# Mutating a nanobody against a Micromonospora flavin reductase

The surface this nanobody covered on its target, a flavin reductase from Micromonospora, was mostly helical, with a few loop residues alongside. Much of it was nonpolar, mixing bulky side chains with small ones such as alanine and glycine.

Target sequence: MAALDDRMGGEHLPRRPQWDCLACGREWPCDPARVRLAEAYGDSRINLAMYVGSLLFVATAELSDADPAELHERFIAWTR

Starting nanobody: EVQLVESGGGLVQAGGSLRLSCVASGIDLGDYMRAWYRQPPGNERDWVATIFYDFIADADSVKGRFTVSRDNAKNTLYLQMNSLEPEDTATYYCWDFYNPIWGQGTLVTVSS

Folding the sequences together gives this model.
């Protein structure tokens, strides 16, 4: 996996393979991570959705027992 | 209206092969993220494989035996299943992570 950059919401970074937040322990992306990612991408909703989609691609295998509708809500839906 | 329609399931002997298709309508699935899931009888849906652009990830249980591909001109996702085992018996569903709707699924039964 490529290293996460500063657009991942600063210190609110995902712990792999569990995908909980290293800082707050909630499911990543947590609210602070979402804010930081949205700020990093400005008004480019497409680029944000694609970047988070690339993370979801990795997370799909590691969270393979998760409901895919929940994964959509968790990773994708908020990027719009 | 978005629809996903799976087909190609059936009864097959262990060691056999099947090719599943998922035709999408109402959306252009393009290079975005699509996946195959399967639901064994009496169990929850399990992830099988995901395709994102040209990148593919697959579950350890199917690695080397199943191949995901897509034909964007036909708006179709494929799952080529080889060396089938009885534990592959399930209803197979395709999924689009950006348009989260399920189709009816297609049943694959693998007999020993």
């Amino acid at each position: 996996m490529a290293a996460l950059d500063d657009r991942m919401g600063g210190e609110h970074l995902p712990r792999r393979p569990q995908w909980d937040c290293l800082a707050c322990g909630r499911e990543w992306p947590c609210d602070p991570a979402r804010v930081r990612l949205a700020e990093a991408y400005g008004d480019s909703r497409i680029n944000l959705a694609m970047y988070v989609g690339s993370l979801l691609f990795v997370a799909t295998a590691e969270l393979s027992d998760a409901d895919p509708a929940e994964l959509h809500e968790r990773f994708i839906a908020w990027t719009r | 209206e978005v629809q996903l329609v799976e087909s190609g399931g059936g009864l097959v002997q262990a060691g056999g092969s099947l090719r599943l298709s998922c035709v999408a309508s109402g959306i252009d699935l393009g290079d975005y993220m699509r996946a195959w899931y399967r639901q064994p009888p009496g169990n929850e849906r399990d992830w099988v494989a995901t395709i994102f652009y040209d990148f593919i990830a697959d579950a350890d249980s199917v690695k080397g035996r199943f191949t995901v591909s897509r034909d964007n001109a036909k708006n179709t996702l494929y799952l080529q299943m080889n060396s089938l085992e009885p534990e592959d018996t399930a209803t197979y569903y395709c999924w689009d992570f950006y348009n989260p709707i399920w189709g009816q699924g297609t049943l694959v039964t693998v007999s020993s």

At the start, the binder's CDR1 and CDR2 loops covered the target from Met50 to Phe57. CDR3 reached the target's Leu56, Pro68, His72 and Ile76, while the framework residues Tyr37 and Trp102 also met Pro68. Numbering runs sequentially along each chain rather than following an antibody scheme.

All structures and binding effects here were computed, and none is an experimental result. In each round, a script mutated the best design so far, and the variant was compared with that design.

## Round 1: Phe52 to Arg and Tyr53 to Thr

Predicted affinity decreased sharply, and the variant could not be placed reliably on the target. The binder's Phe52 had covered the target's Gly53, Ser54 and Phe57, while Tyr53 touched Met50. Trading two aromatic rings for a charge and a small polar group probably suited this patch poorly, though neither mutation was tested alone.

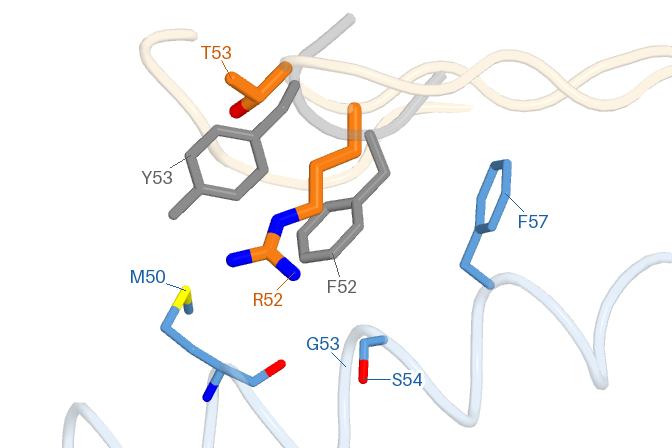
Phe52 to Arg and Tyr53 to Thr, overlaid on the earlier pose near target Met50, Gly53, Ser54 and Phe57, with old side chains gray, new ones orange and target residues blue. These views use one predicted model apiece and draw its polar contacts as dashes; the text follows the consensus of the predictions, so the two can differ.

## Round 2: Pro100 to Lys

This variant was a poorer predicted binder. Lysine kept proline's contact with the target's His72 and added a salt bridge to Glu73. However, the binder's Tyr98 lost its hydrogen bond to the target's Ala49 backbone and exchanged Ile76 for Arg80. The new charge pair may not have repaid that rearrangement.

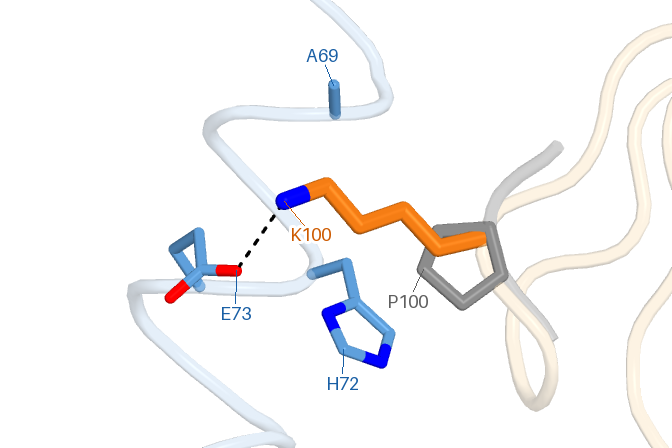
Pro100 to Lys near target Ala69, His72 and Glu73.

## Round 3: Tyr53 to Leu

Predicted affinity increased, and Leu53 was carried forward. Like tyrosine, it touched the target's Met50, and a compact nonpolar side chain may suit methionine better. Elsewhere, the binder's Leu29 reached the target's Ile46, and Tyr32 settled against Ala49, taking over the backbone hydrogen bond from Tyr98.

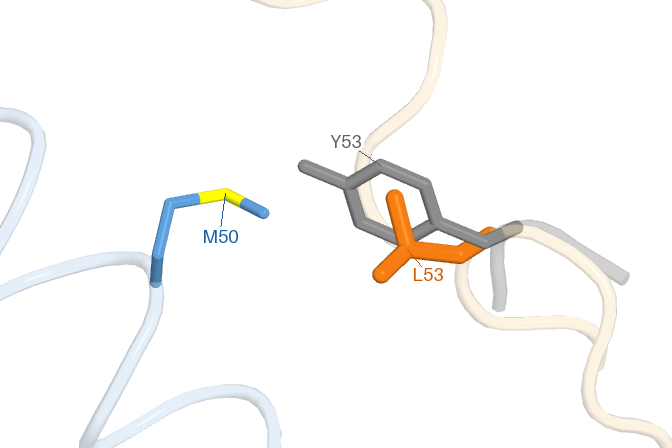
Tyr53 to Leu beside target Met50.

## Round 4: Phe55 to Asn

Predicted affinity was essentially unchanged, so Phe55 stayed. Asparagine still touched the target's Phe57, suggesting that a ring was optional here. The binder's Leu29 and Tyr32 lost their new contacts as Tyr98 regained its bond to the target's Ala49, which makes those shifts a doubtful explanation for the previous gain.

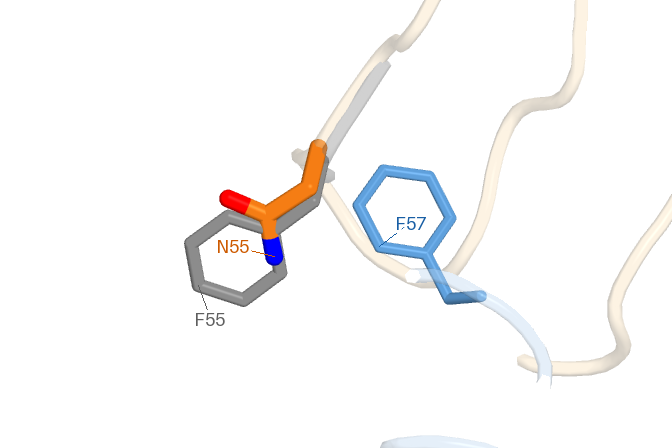
Phe55 to Asn beside target Phe57.

## Round 5: Phe97 to Ile

The variant was far inferior by the score, with no dependable binding arrangement. Phe97 had rested against the target's Leu56 and Pro68, with its backbone hydrogen-bonded to His72. Isoleucine is also hydrophobic, but its shorter, branched shape probably could not fill the same space.

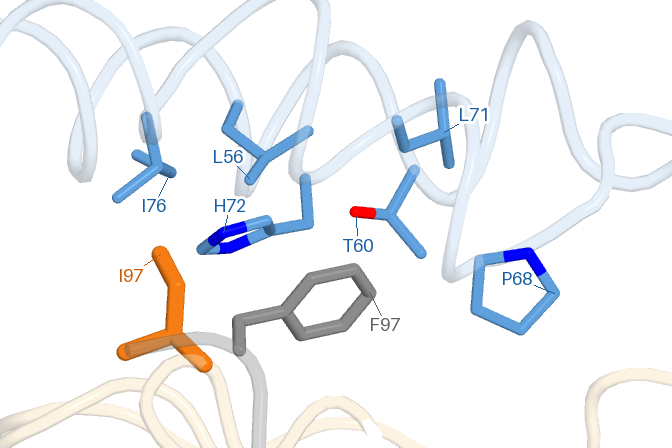
Phe97 to Ile, overlaid on the earlier pose near target Leu56, Pro68 and His72.

## Round 6: Ala57 to Leu and Tyr98 to Phe

Together these made a better predicted binder, and both were kept. Leu57 offered the target's Phe57 a larger nonpolar partner. Tyr98 had been touching the target's Arg80 and bonding to it through the backbone, whereas Phe98, lacking the hydroxyl, lay against Met50, Gly53 and Ile76.

The binder's Thr50 gained a hydrogen bond to the target's Thr60, which Phe97 now also touched, while Leu29 and Tyr32 let go of Ile46 and Ala49. Better nonpolar packing may explain the gain, but the credit belongs to the pair.

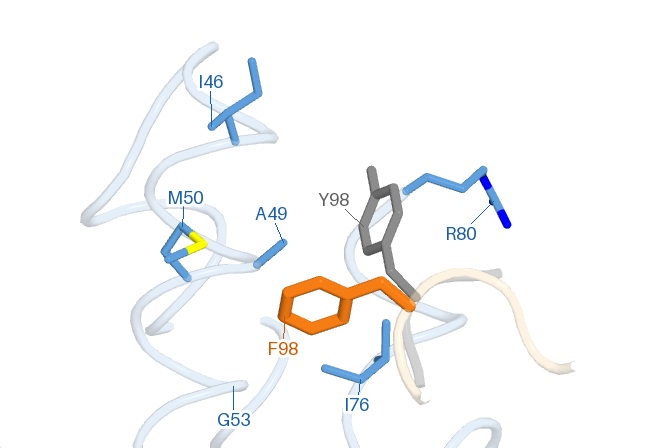
Tyr98 to Phe near target Met50, Gly53, Ile76 and Arg80.

## Round 7: Phe52 to Thr

Predicted affinity fell steeply, and the modelled complex became uncertain. Phe52 had spanned the target's Met50, Gly53, Ser54 and Phe57. Glycine leaves room for a flat ring to lie close to a helix, and threonine was probably too small to cover that area.

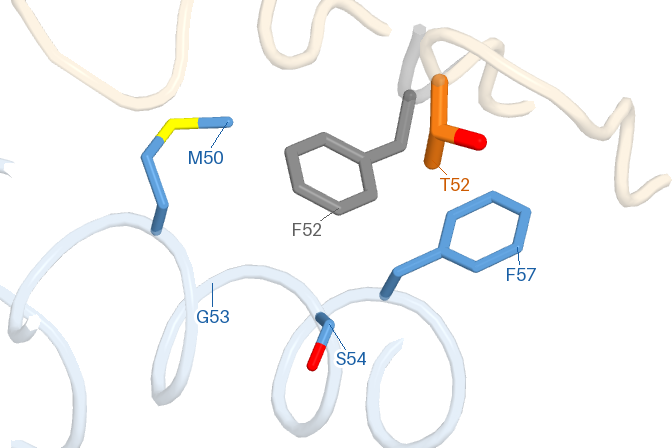
Phe52 to Thr, overlaid on the earlier pose near target Met50, Gly53, Ser54 and Phe57.

## Round 8: Thr50 to Glu and Phe52 to Tyr

This was a much poorer predicted binder, without a trustworthy pose. Thr50 had touched the target's Phe57 and hydrogen-bonded to Thr60. Glutamate may have buried a charge there, or tyrosine's hydroxyl may have crowded the site of Phe52. The two effects could not be separated.

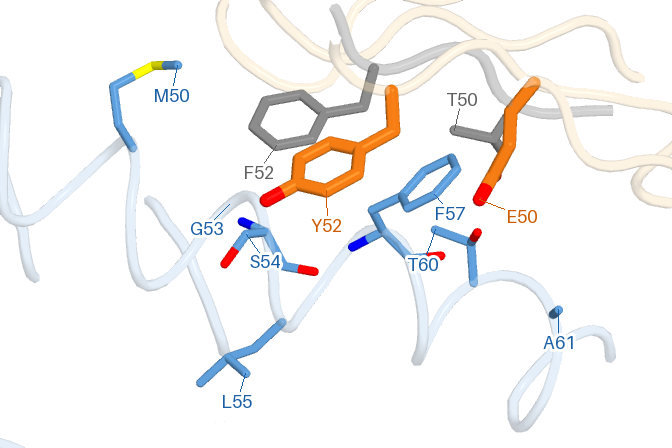
Thr50 to Glu and Phe52 to Tyr, overlaid on the earlier pose near target Gly53, Ser54, Phe57 and Thr60.

## Round 9: Leu57 to Ala and Pro100 to Lys

Predicted affinity decreased. Ala57 still touched the target's Phe57, and Lys100 again met His72 and paired with Glu73. The binder's Trp47 gained contact with the target's Thr60, but Thr50 lost its hydrogen bond there. Since Lys100 had already been unfavorable alone, this round did not establish what Leu57 contributed.

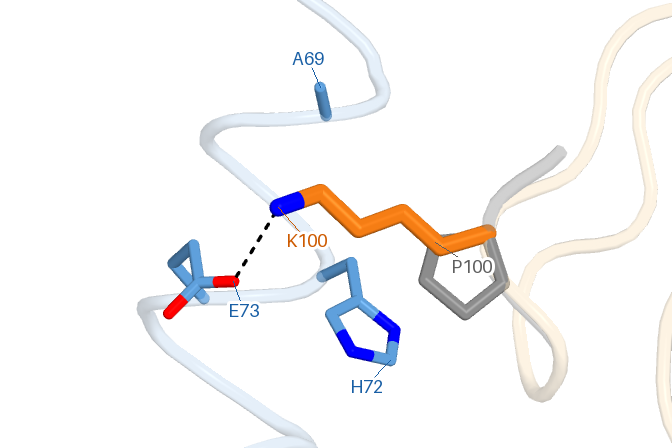
Pro100 to Lys near target Ala69, His72 and Glu73.

## Round 10: Phe97 to Ala

A large decrease in predicted affinity followed, and no convincing complex emerged. Phe97 had sat among the target's Leu56, Thr60, Pro68 and Leu71. A methyl group would leave most of that space empty, again suggesting that the ring's bulk and shape mattered.

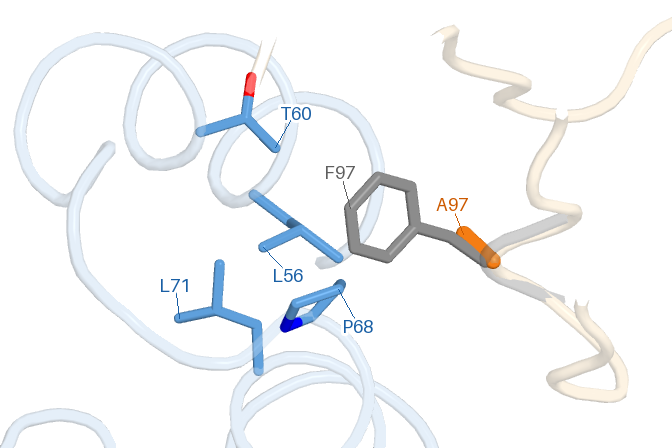
Phe97 to Ala, overlaid on the earlier pose near target Leu56, Thr60, Pro68 and Leu71.

## Round 11: Pro100 to Gly

The score hardly moved, and proline was retained. Glycine only grazed the target's His72, so proline's contact apparently counted for little. The earlier penalty therefore seems to have come from adding lysine rather than removing proline.

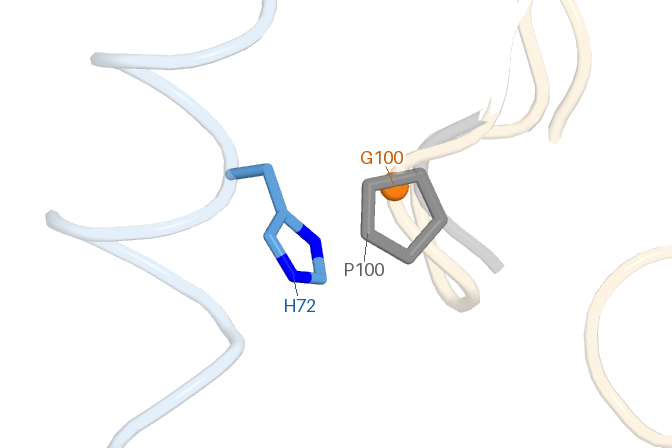
Pro100 to Gly beside target His72.

## Round 12: Ile56 to Glu

The variant was inferior by the score. Both side chains merely brushed the target's Phe57, so the contacts did not explain the decline.

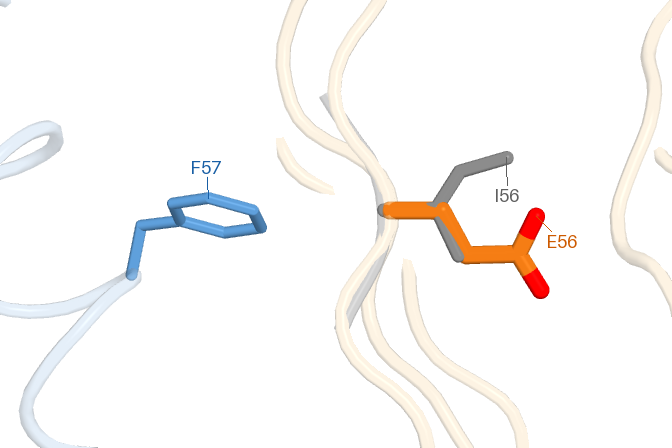
Ile56 to Glu near target Phe57.

## Round 13: Ile56 to Pro and Phe97 to Met

Predicted affinity dropped greatly, leaving the binder's placement unresolved. Flexible methionine replaced the ring beside the target's Leu56 and Pro68, while proline may have distorted CDR2 near the target's Phe57. The result fitted the earlier Phe97 substitutions, but either mutation could have been responsible.

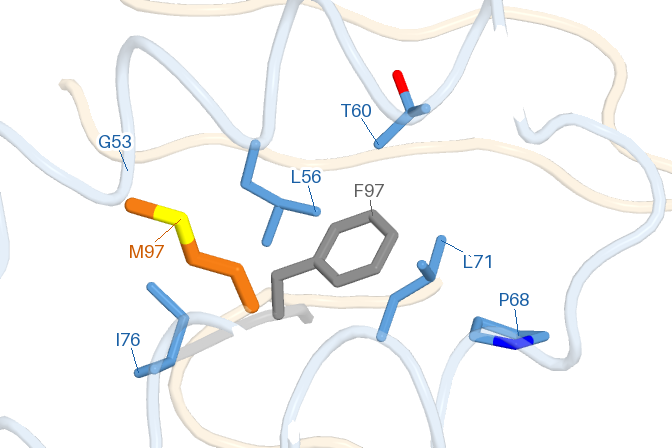
Phe97 to Met, overlaid on the earlier pose near target Leu56, Thr60, Pro68 and Leu71.

## Round 14: Phe98 to Ile

Isoleucine made a poorer predicted binder. Phenylalanine had reached the target's Met50, Gly53 and Ile76, whereas its replacement made only a glancing contact with His72. This site probably needed the ring's reach as well as its nonpolar character.

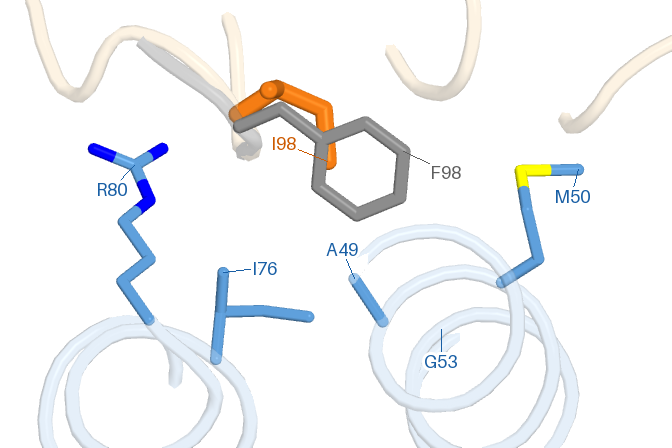
Phe98 to Ile near target Met50, Gly53 and Ile76.

## Round 15: Trp95 to Val

Predicted affinity held about level, and Trp95 stayed. Valine kept contact with the target's Pro68 but lost Ala69. The binder's Arg45 and Trp47 picked up the target's Pro68 and Thr60 respectively, perhaps compensating for the smaller side chain.

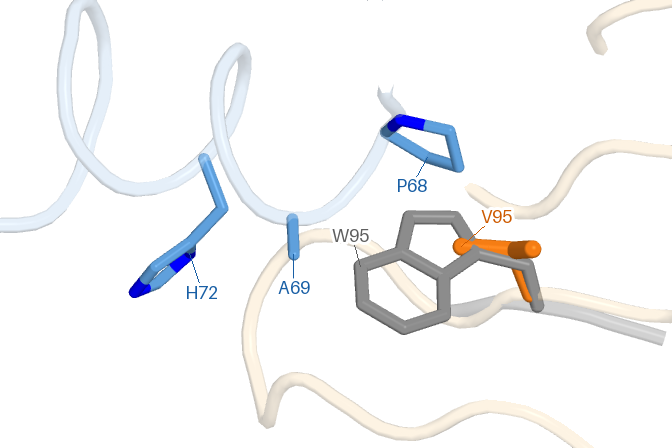
Trp95 to Val near target Pro68, Ala69 and His72.

## Round 16: Phe55 to Tyr

This variant was neither superior nor inferior by the score and was not kept. Tyrosine touched the target's Phe57 as phenylalanine had. As with asparagine, the position appeared to accept a polar group.

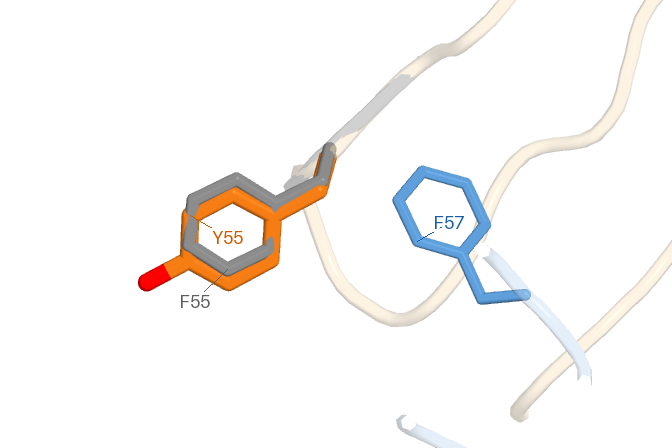
Phe55 to Tyr beside target Phe57.

## Round 17: Arg34 to Leu and Pro100 to Gly

The pair left predicted affinity about the same, and neither was adopted. Position 34 made no consistent target contact with either side chain, and Gly100 again only skimmed the target's His72. The binder's Tyr32 lost the target's Met50 at no evident cost.

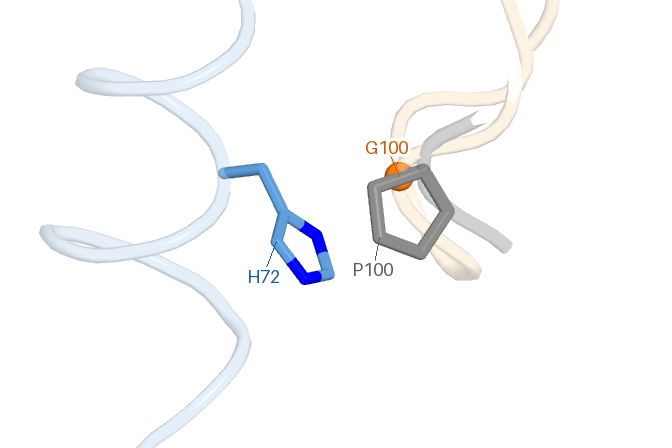
Pro100 to Gly beside target His72.

## Round 18: Met33 to Leu

The result was a better predicted binder, and Leu33 was carried forward. Both side chains touched the target's Gly53, Leu56 and Phe57, so no new contact explained the gain. Leucine is less flexible and may have fitted the same nonpolar space more snugly.

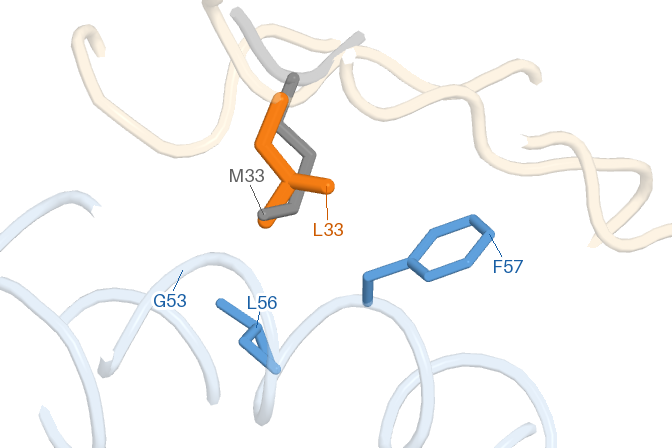
Met33 to Leu near target Gly53, Leu56 and Phe57.

## Round 19: Trp95 to Glu

Predicted affinity decreased dramatically, and the binding pose could no longer be determined with confidence. Trp95 had covered the target's Pro68 and Ala69. Because the smaller valine was tolerated, the likely problem was placing a charge against this nonpolar spot.

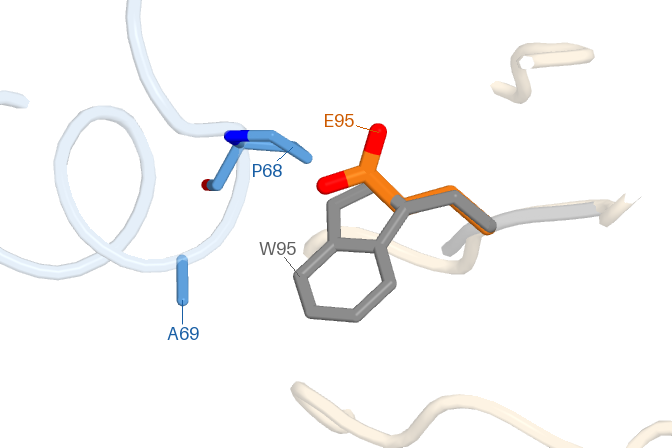
Trp95 to Glu, overlaid on the earlier pose near target Pro68 and Ala69.

## The resulting design

The best design overall came from round 18 and carried Met33 to Leu, Tyr53 to Leu, Ala57 to Leu and Tyr98 to Phe. It was a far better predicted binder than the starting nanobody, with a confidently modelled interface.

Final sequence: EVQLVESGGGLVQAGGSLRLSCVASGIDLGDYLRAWYRQPPGNERDWVATIFLDFILDADSVKGRFTVSRDNAKNTLYLQMNSLEPEDTATYYCWDFFNPIWGQGTLVTVSS

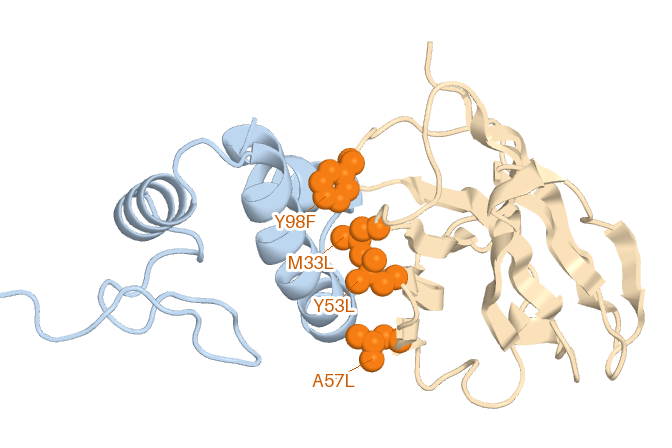
The whole final complex, with the target pale blue, the binder pale orange and side chains that differ from the start as orange spheres.

## What this target wants from a binder

The predictions favored a largely nonpolar interface anchored by phenylalanines. The binder's Phe52 covered the helix around the target's Gly53, and Phe97 sat among Leu56, Thr60, Pro68 and Leu71, with a backbone hydrogen bond to His72. Every variant that replaced either ring fared far worse. Phe98, finally resting against the target's Ala49 and Ile76, was also preferred over isoleucine.

Around these anchors, the predictions favored leucine at binder positions 33 and 53, although Leu53 had no steady target contact in the final model. Leu57, against the target's Phe57 and Ala61, was supported only in combination with Phe98. Thr50 supplied a hydrogen bond to the target's Thr60, and position 95 accepted either a large or a small nonpolar side chain. Position 55 tolerated asparagine or tyrosine, and position 100 tolerated glycine.

The predictions argued against shrinking the anchor rings and against the charges tried along this interface. Glutamate at binder positions 56 and 95 lowered predicted affinity, as did lysine at 100, even though it formed a salt bridge.